# Fitting a nanobody to the corrinoid protein MtbC1

The starting design was a nanobody set against a largely helical face of the methanogenic corrinoid protein MtbC1. All structures, and every gain, loss or tie in binding described here, were computed rather than measured.

Target sequence: MRKLYEELFSALKEHDKEKAVKLAMNALENRVVDVITLYEELLTPILNSVIEEFQDEDMLIWEEHVRSEIVLCIIENAYLYILKEREQRGVNKEEEVIVLCPKFEDHIIGAKMAADIFTIAGYETIFIGSNTPWNTVIKAIEVKKPKIVCISVTNFYNIVETKNTIENIKKNFNYDIKFILSGYAFRNSDNLYKEIGGDIYIKDLKDIFLLG

Starting nanobody: QVQLVESGGGSVQAGGSLRLSCAASGKLFDVYVLGWFRQAPGKEREGVAALSYYSGTTYYADSVKGRFTVSLDNAKNTVYLQMNSLKPEDTALYYCAAALSGDLGNLEPEDFDYWGQGTQVTVSA

The two are predicted to dock like this:
Amino acid sequence: MRKLYEELFSALKEHDKEKAVKLAMNALENRVVDVITLYEELLTPILNSVIEEFQDEDMLIWEEHVRSEIVLCIIENAYLYILKEREQRGVNKEEEVIVLCPKFEDHIIGAKMAADIFTIAGYETIFIGSNTPWNTVIKAIEVKKPKIVCISVTNFYNIVETKNTIENIKKNFNYDIKFILSGYAFRNSDNLYKEIGGDIYIKDLKDIFLLG
Amino acid sequence: QVQLVESGGGSVQAGGSLRLSCAASGKLFDVYVLGWFRQAPGKEREGVAALSYYSGTTYYADSVKGRFTVSLDNAKNTVYLQMNSLKPEDTALYYCAAALSGDLGNLEPEDFDYWGQGTQVTVSA
């Protein structure tokens, strides 16, 4: 694990997309890690460390962007392993989950990781994507009628739009919808997710397996 | 904070079958891998089979592949070891174990954090 972390970190620091993707896919193929371990123990902490590497804001921005694009490529290449893990677990929740980021939230990686873990856990998962206005979410709910809506929020300023989204969903639908909140915006408060109308806060991706 | 209790051991003739059970309780959310180990008299404890909780991936020692099957009942928090085509060499004290780390790909005792008391399996010729 420590050697894989260091090799993957080095590949991302060097902007070596080919090496980073090969390292991650070989680790999945050889069962050195599973998908949730790749996401939580390797990709997430490596990306989060970029904040500590650079004091220059312009260096931080372009470095984070390049590394994030490489990480997204790794996530996309993991898709067949996600399906394999779902099949191996054999759990079918028979529930639809919609996963999204609210309007103004462009950071997509955390939400995409959560959607993949919902899939492994046995949910029928629809990942809408980032920057989703609440009226768009309403239309998706009309069609899919999910019992779970998961909203990922990275930037704290987007808590306001998240609250608006939850409030408008509750006004437009009277059946039970469970609101799951996740993302970096909630890191400093145990109660913020409840204050804005959420039912469950996911701190770690493995929490998804506890939803019942 | 994880308790493991094995059952299902006993004596069988070579070629027979046994199913071991391991009831797990406590903080199971933290458990990443559930496994079976065995120790014959005068020998070191060796890994037999394991199952990753989150991915469902199974692992087997070469000596038991095709004969033993590990499985998990999530509703009962019980891991099973189905042992078929038993040989006298399978005679050992069998332990259930749990690991809190995500280190996959080997069955090393030092990677496991919690252990059961063991259940005896004796295979006669």

Residues are numbered sequentially along each chain, not by an antibody scheme. All three binding loops reached the target. In CDR1, Phe29 lay against target Leu210, and Tyr32 hydrogen-bonded to target Asp34 and Thr37. In CDR2, Tyr54 rested on target Ile36, Lys206 and Phe209, while Ser55 and Thr57 hydrogen-bonded to target Gln88. In CDR3, Leu104 covered target Arg31, Val33 and Asp34.

Each variant was built from the best design so far, the incumbent, and compared with it. All edits were to the nanobody.

## 1. D103Y

Asp103, in CDR3, had no steady contact with the target. With D103Y, predicted binding came out much stronger than for the starting design.

The tyrosine settled against target Arg2, Leu4 and Val33, probably because its ring suited this partly nonpolar patch better than a carboxylate did. The pose also shifted. Binder Asp30 formed a salt bridge with target Lys206, Tyr32 traded its hydrogen bonds for one to target Glu40, and Tyr54 left target Ile36. This variant became the incumbent.

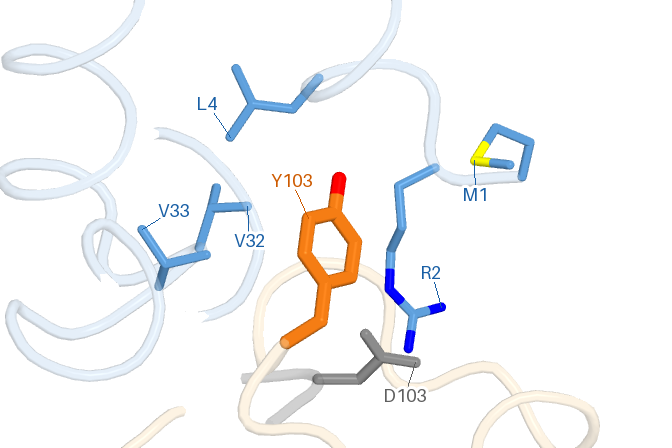
D103Y near target Arg2, Leu4 and Val33, with the old side chain gray, the new one orange and target residues blue. Each close-up shows one of several predicted models, with close polar atoms joined by dashes; the text follows the consensus of the predictions, so the two can differ.

## 2. F29D, Y32F, Y54K and Y59K

Phe29 touched target Lys206 and Leu210, Tyr32 bonded to Glu40, Tyr54 lay on Lys206 and Phe209, and Tyr59 grazed Arg31. The predicted effect of replacing all four was strongly detrimental.

No reliable pose emerged. Losing three rings and placing lysines near basic target residues could both have hurt, but no single edit could be blamed.

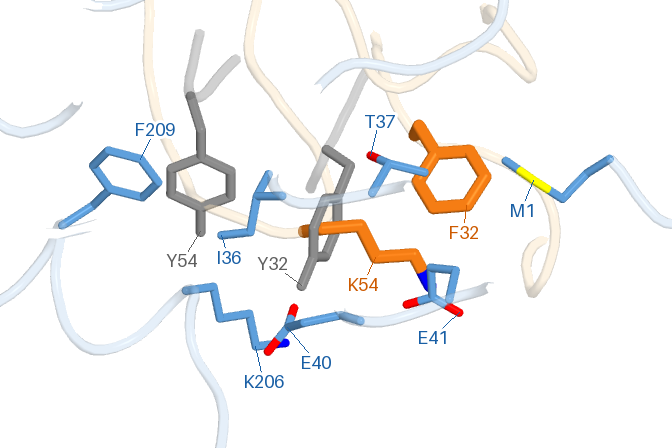
Y32F and Y54K near target Glu40, Lys206 and Phe209.

## 3. S52L, T58N, S101I and G105A

Ser52 hydrogen-bonded to target Asp34, Thr58 to Arg31, and Ser101 to Arg2 and Glu41, while Gly105 brushed Arg31 and Val32. In the model, this variant looked like a large step backward.

It could not be placed with confidence. The edits removed three hydroxyls and added bulk, plausibly disrupting a close polar fit.

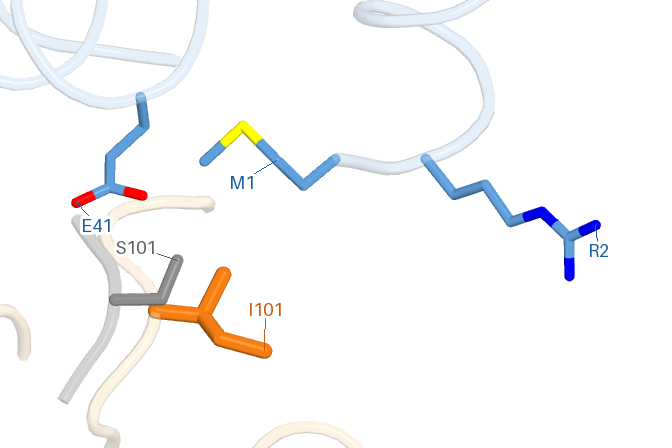
S101I near target Met1, Arg2 and Glu41.

## 4. F29S

The ring of Phe29, in CDR1, lay against target Lys206 and Leu210. The F29S variant was predicted to bind less well than the incumbent.

Serine still reached Leu210 but not Lys206, suggesting that a broad side chain was needed to cover both.

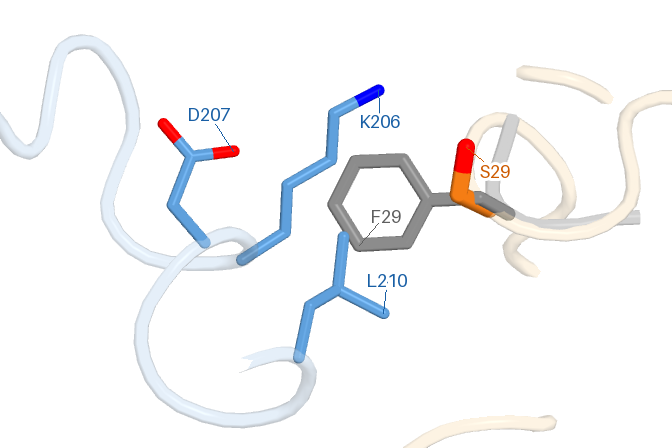
F29S near target Lys206, Asp207 and Leu210.

## 5. T57D

Thr57, in CDR2, touched target Arg31 and hydrogen-bonded to Gln88. With T57D, computed binding came out far weaker.

The model found no dependable pose. Although Arg31 offered a positive charge, target Asp34 and Glu85 were also close and may have repelled the carboxylate.

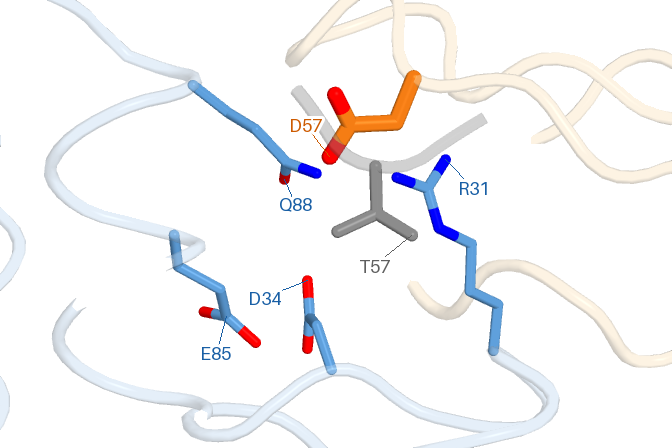
T57D near target Arg31, Asp34, Glu85 and Gln88.

## 6. Y32W

Tyr32, in CDR1, gave a hydrogen bond to target Glu40 and leaned on Lys206. Predicted target engagement was sharply reduced by Y32W.

Tryptophan touched target Ile36, Glu40 and Lys206 without making that bond. Binder residues 55, 57 and 103 each lost a contact too, so the larger ring may have disturbed the fit while leaving the acid without its partner.

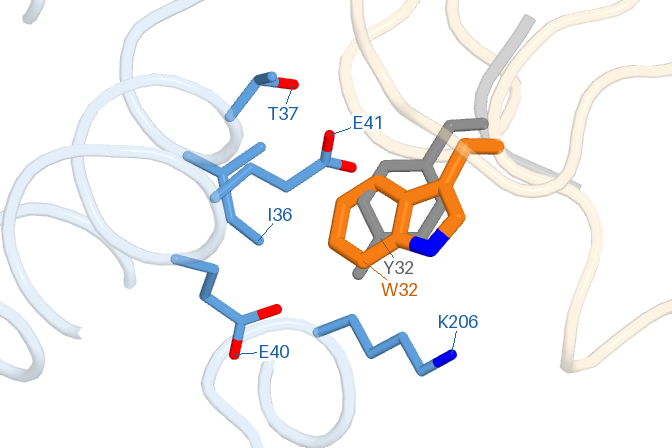
Y32W near target Ile36, Glu40 and Lys206.

## 7. F29D, Y54M, T57S and D111E

Phe29 lay on target Lys206 and Leu210, Tyr54 on Lys206 and Phe209, and Thr57 on Arg31. Asp111, in CDR3, formed a salt bridge with target Arg2. The modelled effect of the four edits was very unfavorable.

Glu111 kept the salt bridge, but Asp29 had no lasting contact, Met54 traded target Lys206 for Ile36, and Ser57 held only the bond to Gln88. Lost packing was a likely cause, though the edits were not separated.

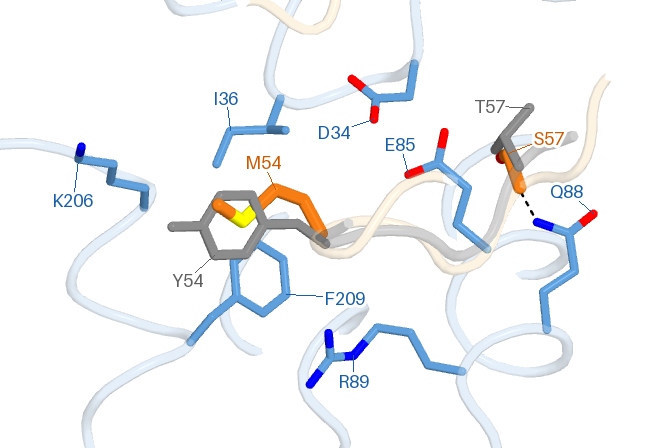
Y54M and T57S near target Ile36, Gln88, Lys206 and Phe209.

## 8. S55H

Ser55, in CDR2, hydrogen-bonded to target Asp34, touched Glu85 and bonded through its backbone to Gln88. S55H looked like a major setback in the prediction.

No credible pose was found. The imidazole was probably too large for the space the serine occupied.

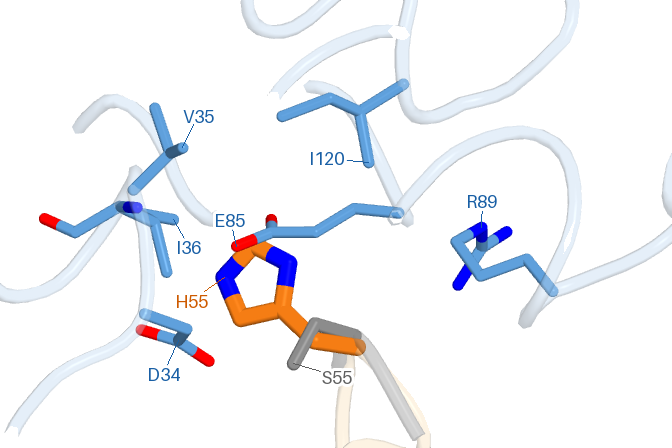
S55H laid onto the incumbent's pose, near target Asp34, Ile36, Glu85 and Arg89.

## 9. S101A

Ser101, in CDR3, hydrogen-bonded to target Arg2 and Glu41. The S101A variant was expected to be a much poorer binder than the incumbent.

Its placement was uncertain. Alanine removes only the hydroxyl, so the result pointed to lost hydrogen bonding rather than crowding.

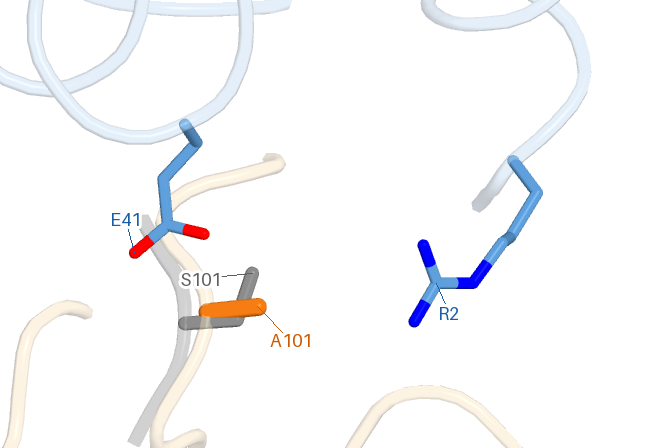
S101A near target Arg2 and Glu41.

## 10. Y32R

Tyr32 still bonded to target Glu40 and rested on Lys206. With Y32R, predicted binding came out stronger than for the incumbent.

Arginine formed salt bridges with both target Glu40 and Glu41. Its positive charge apparently suited this acidic pair better than tyrosine or tryptophan had. The gain came even though binder Tyr103 left target Arg2, Leu4 and Val33 and picked up Met1. The edit was carried forward.

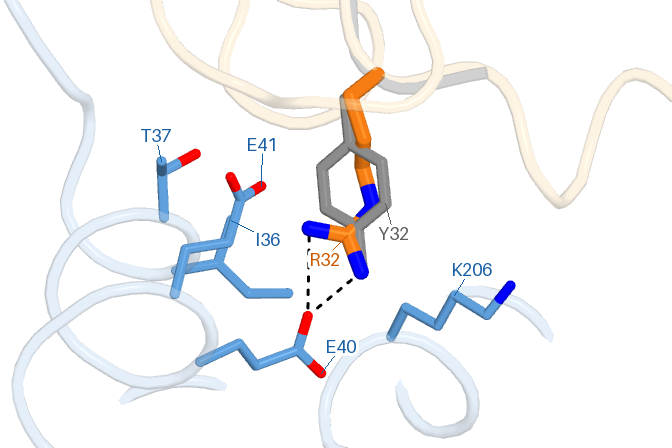
Y32R near target Glu40, Glu41 and Lys206.

## 11. S52N

Ser52, in CDR2, hydrogen-bonded to target Asp34. Modelled engagement fell steeply with S52N.

Asparagine kept that bond, and a few contacts appeared elsewhere. However, binder Asp30 lost its salt bridge to target Lys206, and Ser55 no longer rested on target Asp34 and Glu85. The extra bulk may have displaced its neighbours.

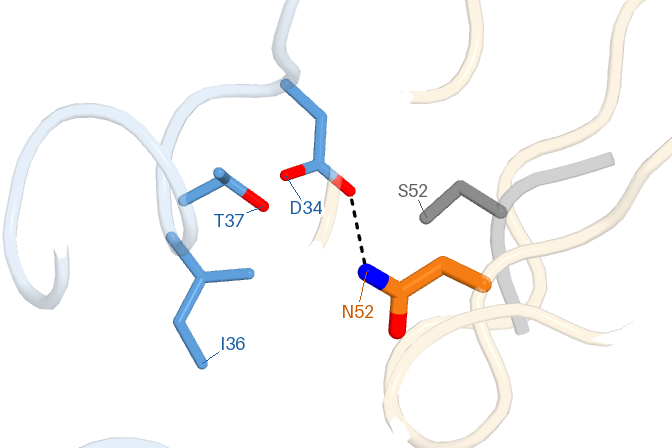
S52N near target Asp34, Ile36 and Thr37.

## 12. F29Y, S52G, G56R and T57V

Phe29 now touched only target Leu210, Ser52 bonded to Asp34, Gly56 skimmed Gln88, and Thr57 contacted Arg31 and Gln88. The predicted effect of these edits was favorable.

Tyr29 covered target Lys206 and Leu210 and hydrogen-bonded to Asp207, while Val57 nestled against Arg31, Asp34 and Glu85. Gly52 only brushed Asp34, and Arg56 lay against target Arg89 despite their like charges. Binder Gly102 also gained a backbone bond to target Thr37. Improved packing may have outweighed the lost bonds at 52 and 57, but the credit belonged to the set. All four edits entered the incumbent.

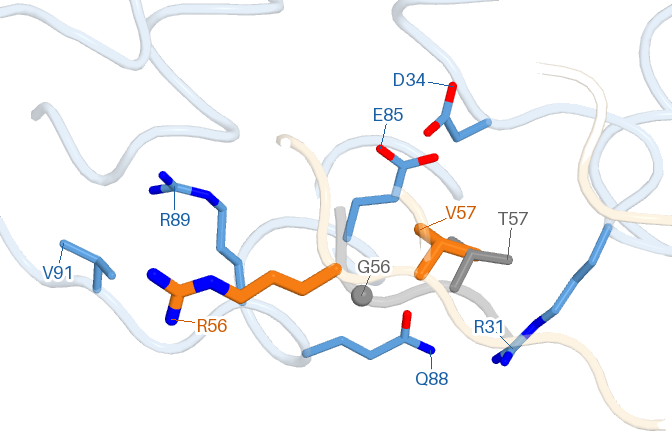
T57V and G56R near target Arg31, Asp34, Glu85 and Arg89.

## 13. Y29S, S55T, V57Y and L104Y

Tyr29 engaged target Lys206, Asp207 and Leu210, while Ser55, Val57 and Leu104 all touched Asp34. By prediction, this variant was a long step backward.

Thr55 kept the bond to Asp34, and Tyr57 gained one to Arg31. Yet Ser29 hardly reached Lys206, Tyr104 lost the contact with Asp34, and binder Asp30 lost its salt bridge. The loss of the ring at 29 echoed variant 4, though any of the edits could have contributed.

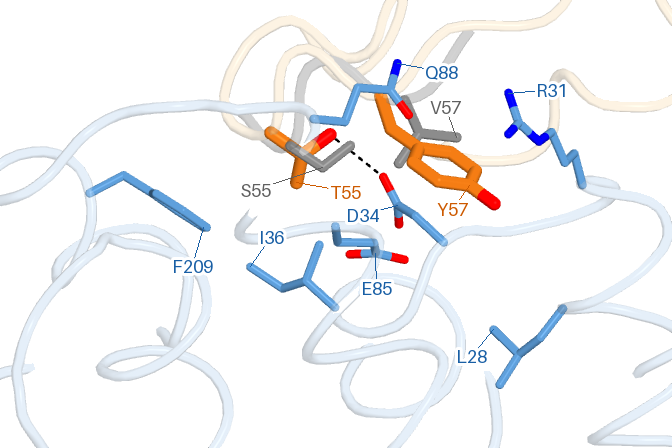
V57Y and S55T near target Arg31, Asp34, Glu85 and Phe209.

## 14. V57K

Val57 sat among target Arg31, Asp34 and Glu85. The V57K variant was predicted to bind far less well than the incumbent.

It yielded no trustworthy pose. Lysine may have been too long, or repelled by Arg31. Together with T57D, this suggested that a site lined with both charges accepted neither readily.

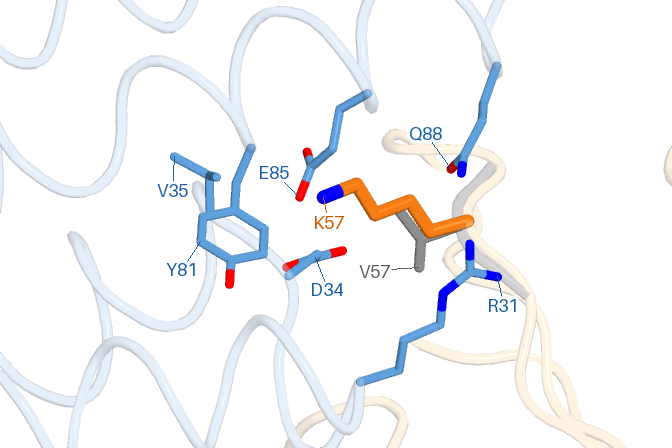
V57K laid onto the incumbent's pose, near target Arg31, Asp34 and Glu85.

## 15. S55V

Ser55 lay against target Asp34 and hydrogen-bonded to it. With S55V, computed binding came out weaker.

Valine touched target Asp34, Glu85 and Phe209 but could not make the bond, and binder Leu104 lost contact with Asp34. The added packing apparently did not repay the missing hydroxyl.

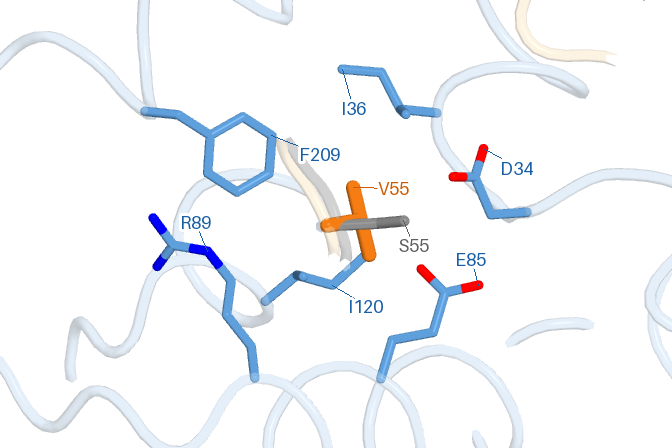
S55V near target Asp34, Glu85 and Phe209.

## The resulting design

The best design was variant 12, carrying F29Y, Y32R, S52G, G56R, T57V and D103Y. Its interface was modelled with confidence, and its predicted binding was far better than that of the starting design.

Final nanobody: QVQLVESGGGSVQAGGSLRLSCAASGKLYDVRVLGWFRQAPGKEREGVAALGYYSRVTYYADSVKGRFTVSLDNAKNTVYLQMNSLKPEDTALYYCAAALSGYLGNLEPEDFDYWGQGTQVTVSA

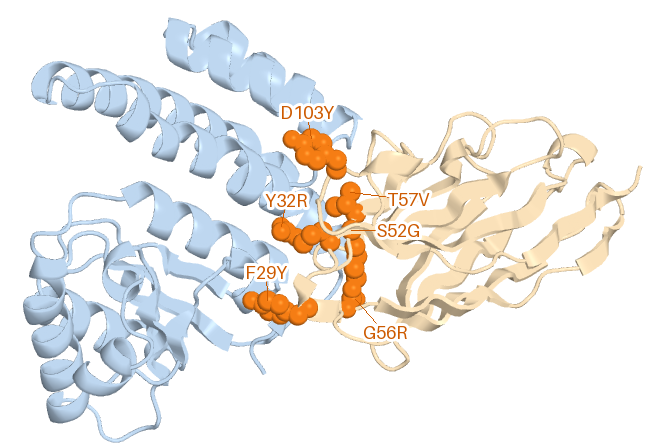
The final complex, with the target pale blue, the binder pale orange and side chains that differ from the start as orange spheres.

## What the target asks of a binder

The predictions favored aromatic rings at binder position 103, against target Met1, Leu4 and Val33, and at 29, over Lys206 and Leu210. They favored arginine at 32, facing target Glu40 and Glu41, and serines at 55 and 101, bonding to Asp34 and Glu41 respectively. Position 52 appeared to need a very small residue, and 57 a compact, uncharged one.

The best model also used binder Asp30 against target Lys206, Tyr54 against Lys206, Phe209 and Leu210, and hydrogen bonds from Thr58 and the backbone of Leu104 and Gly105 to target Arg31 or Val32. None of these positions was tested alone.

The predictions argued against added bulk at 52 or 55, either charge at 57, tryptophan at 32, serine in place of the ring at 29, and removal of the hydroxyl at 55 or 101.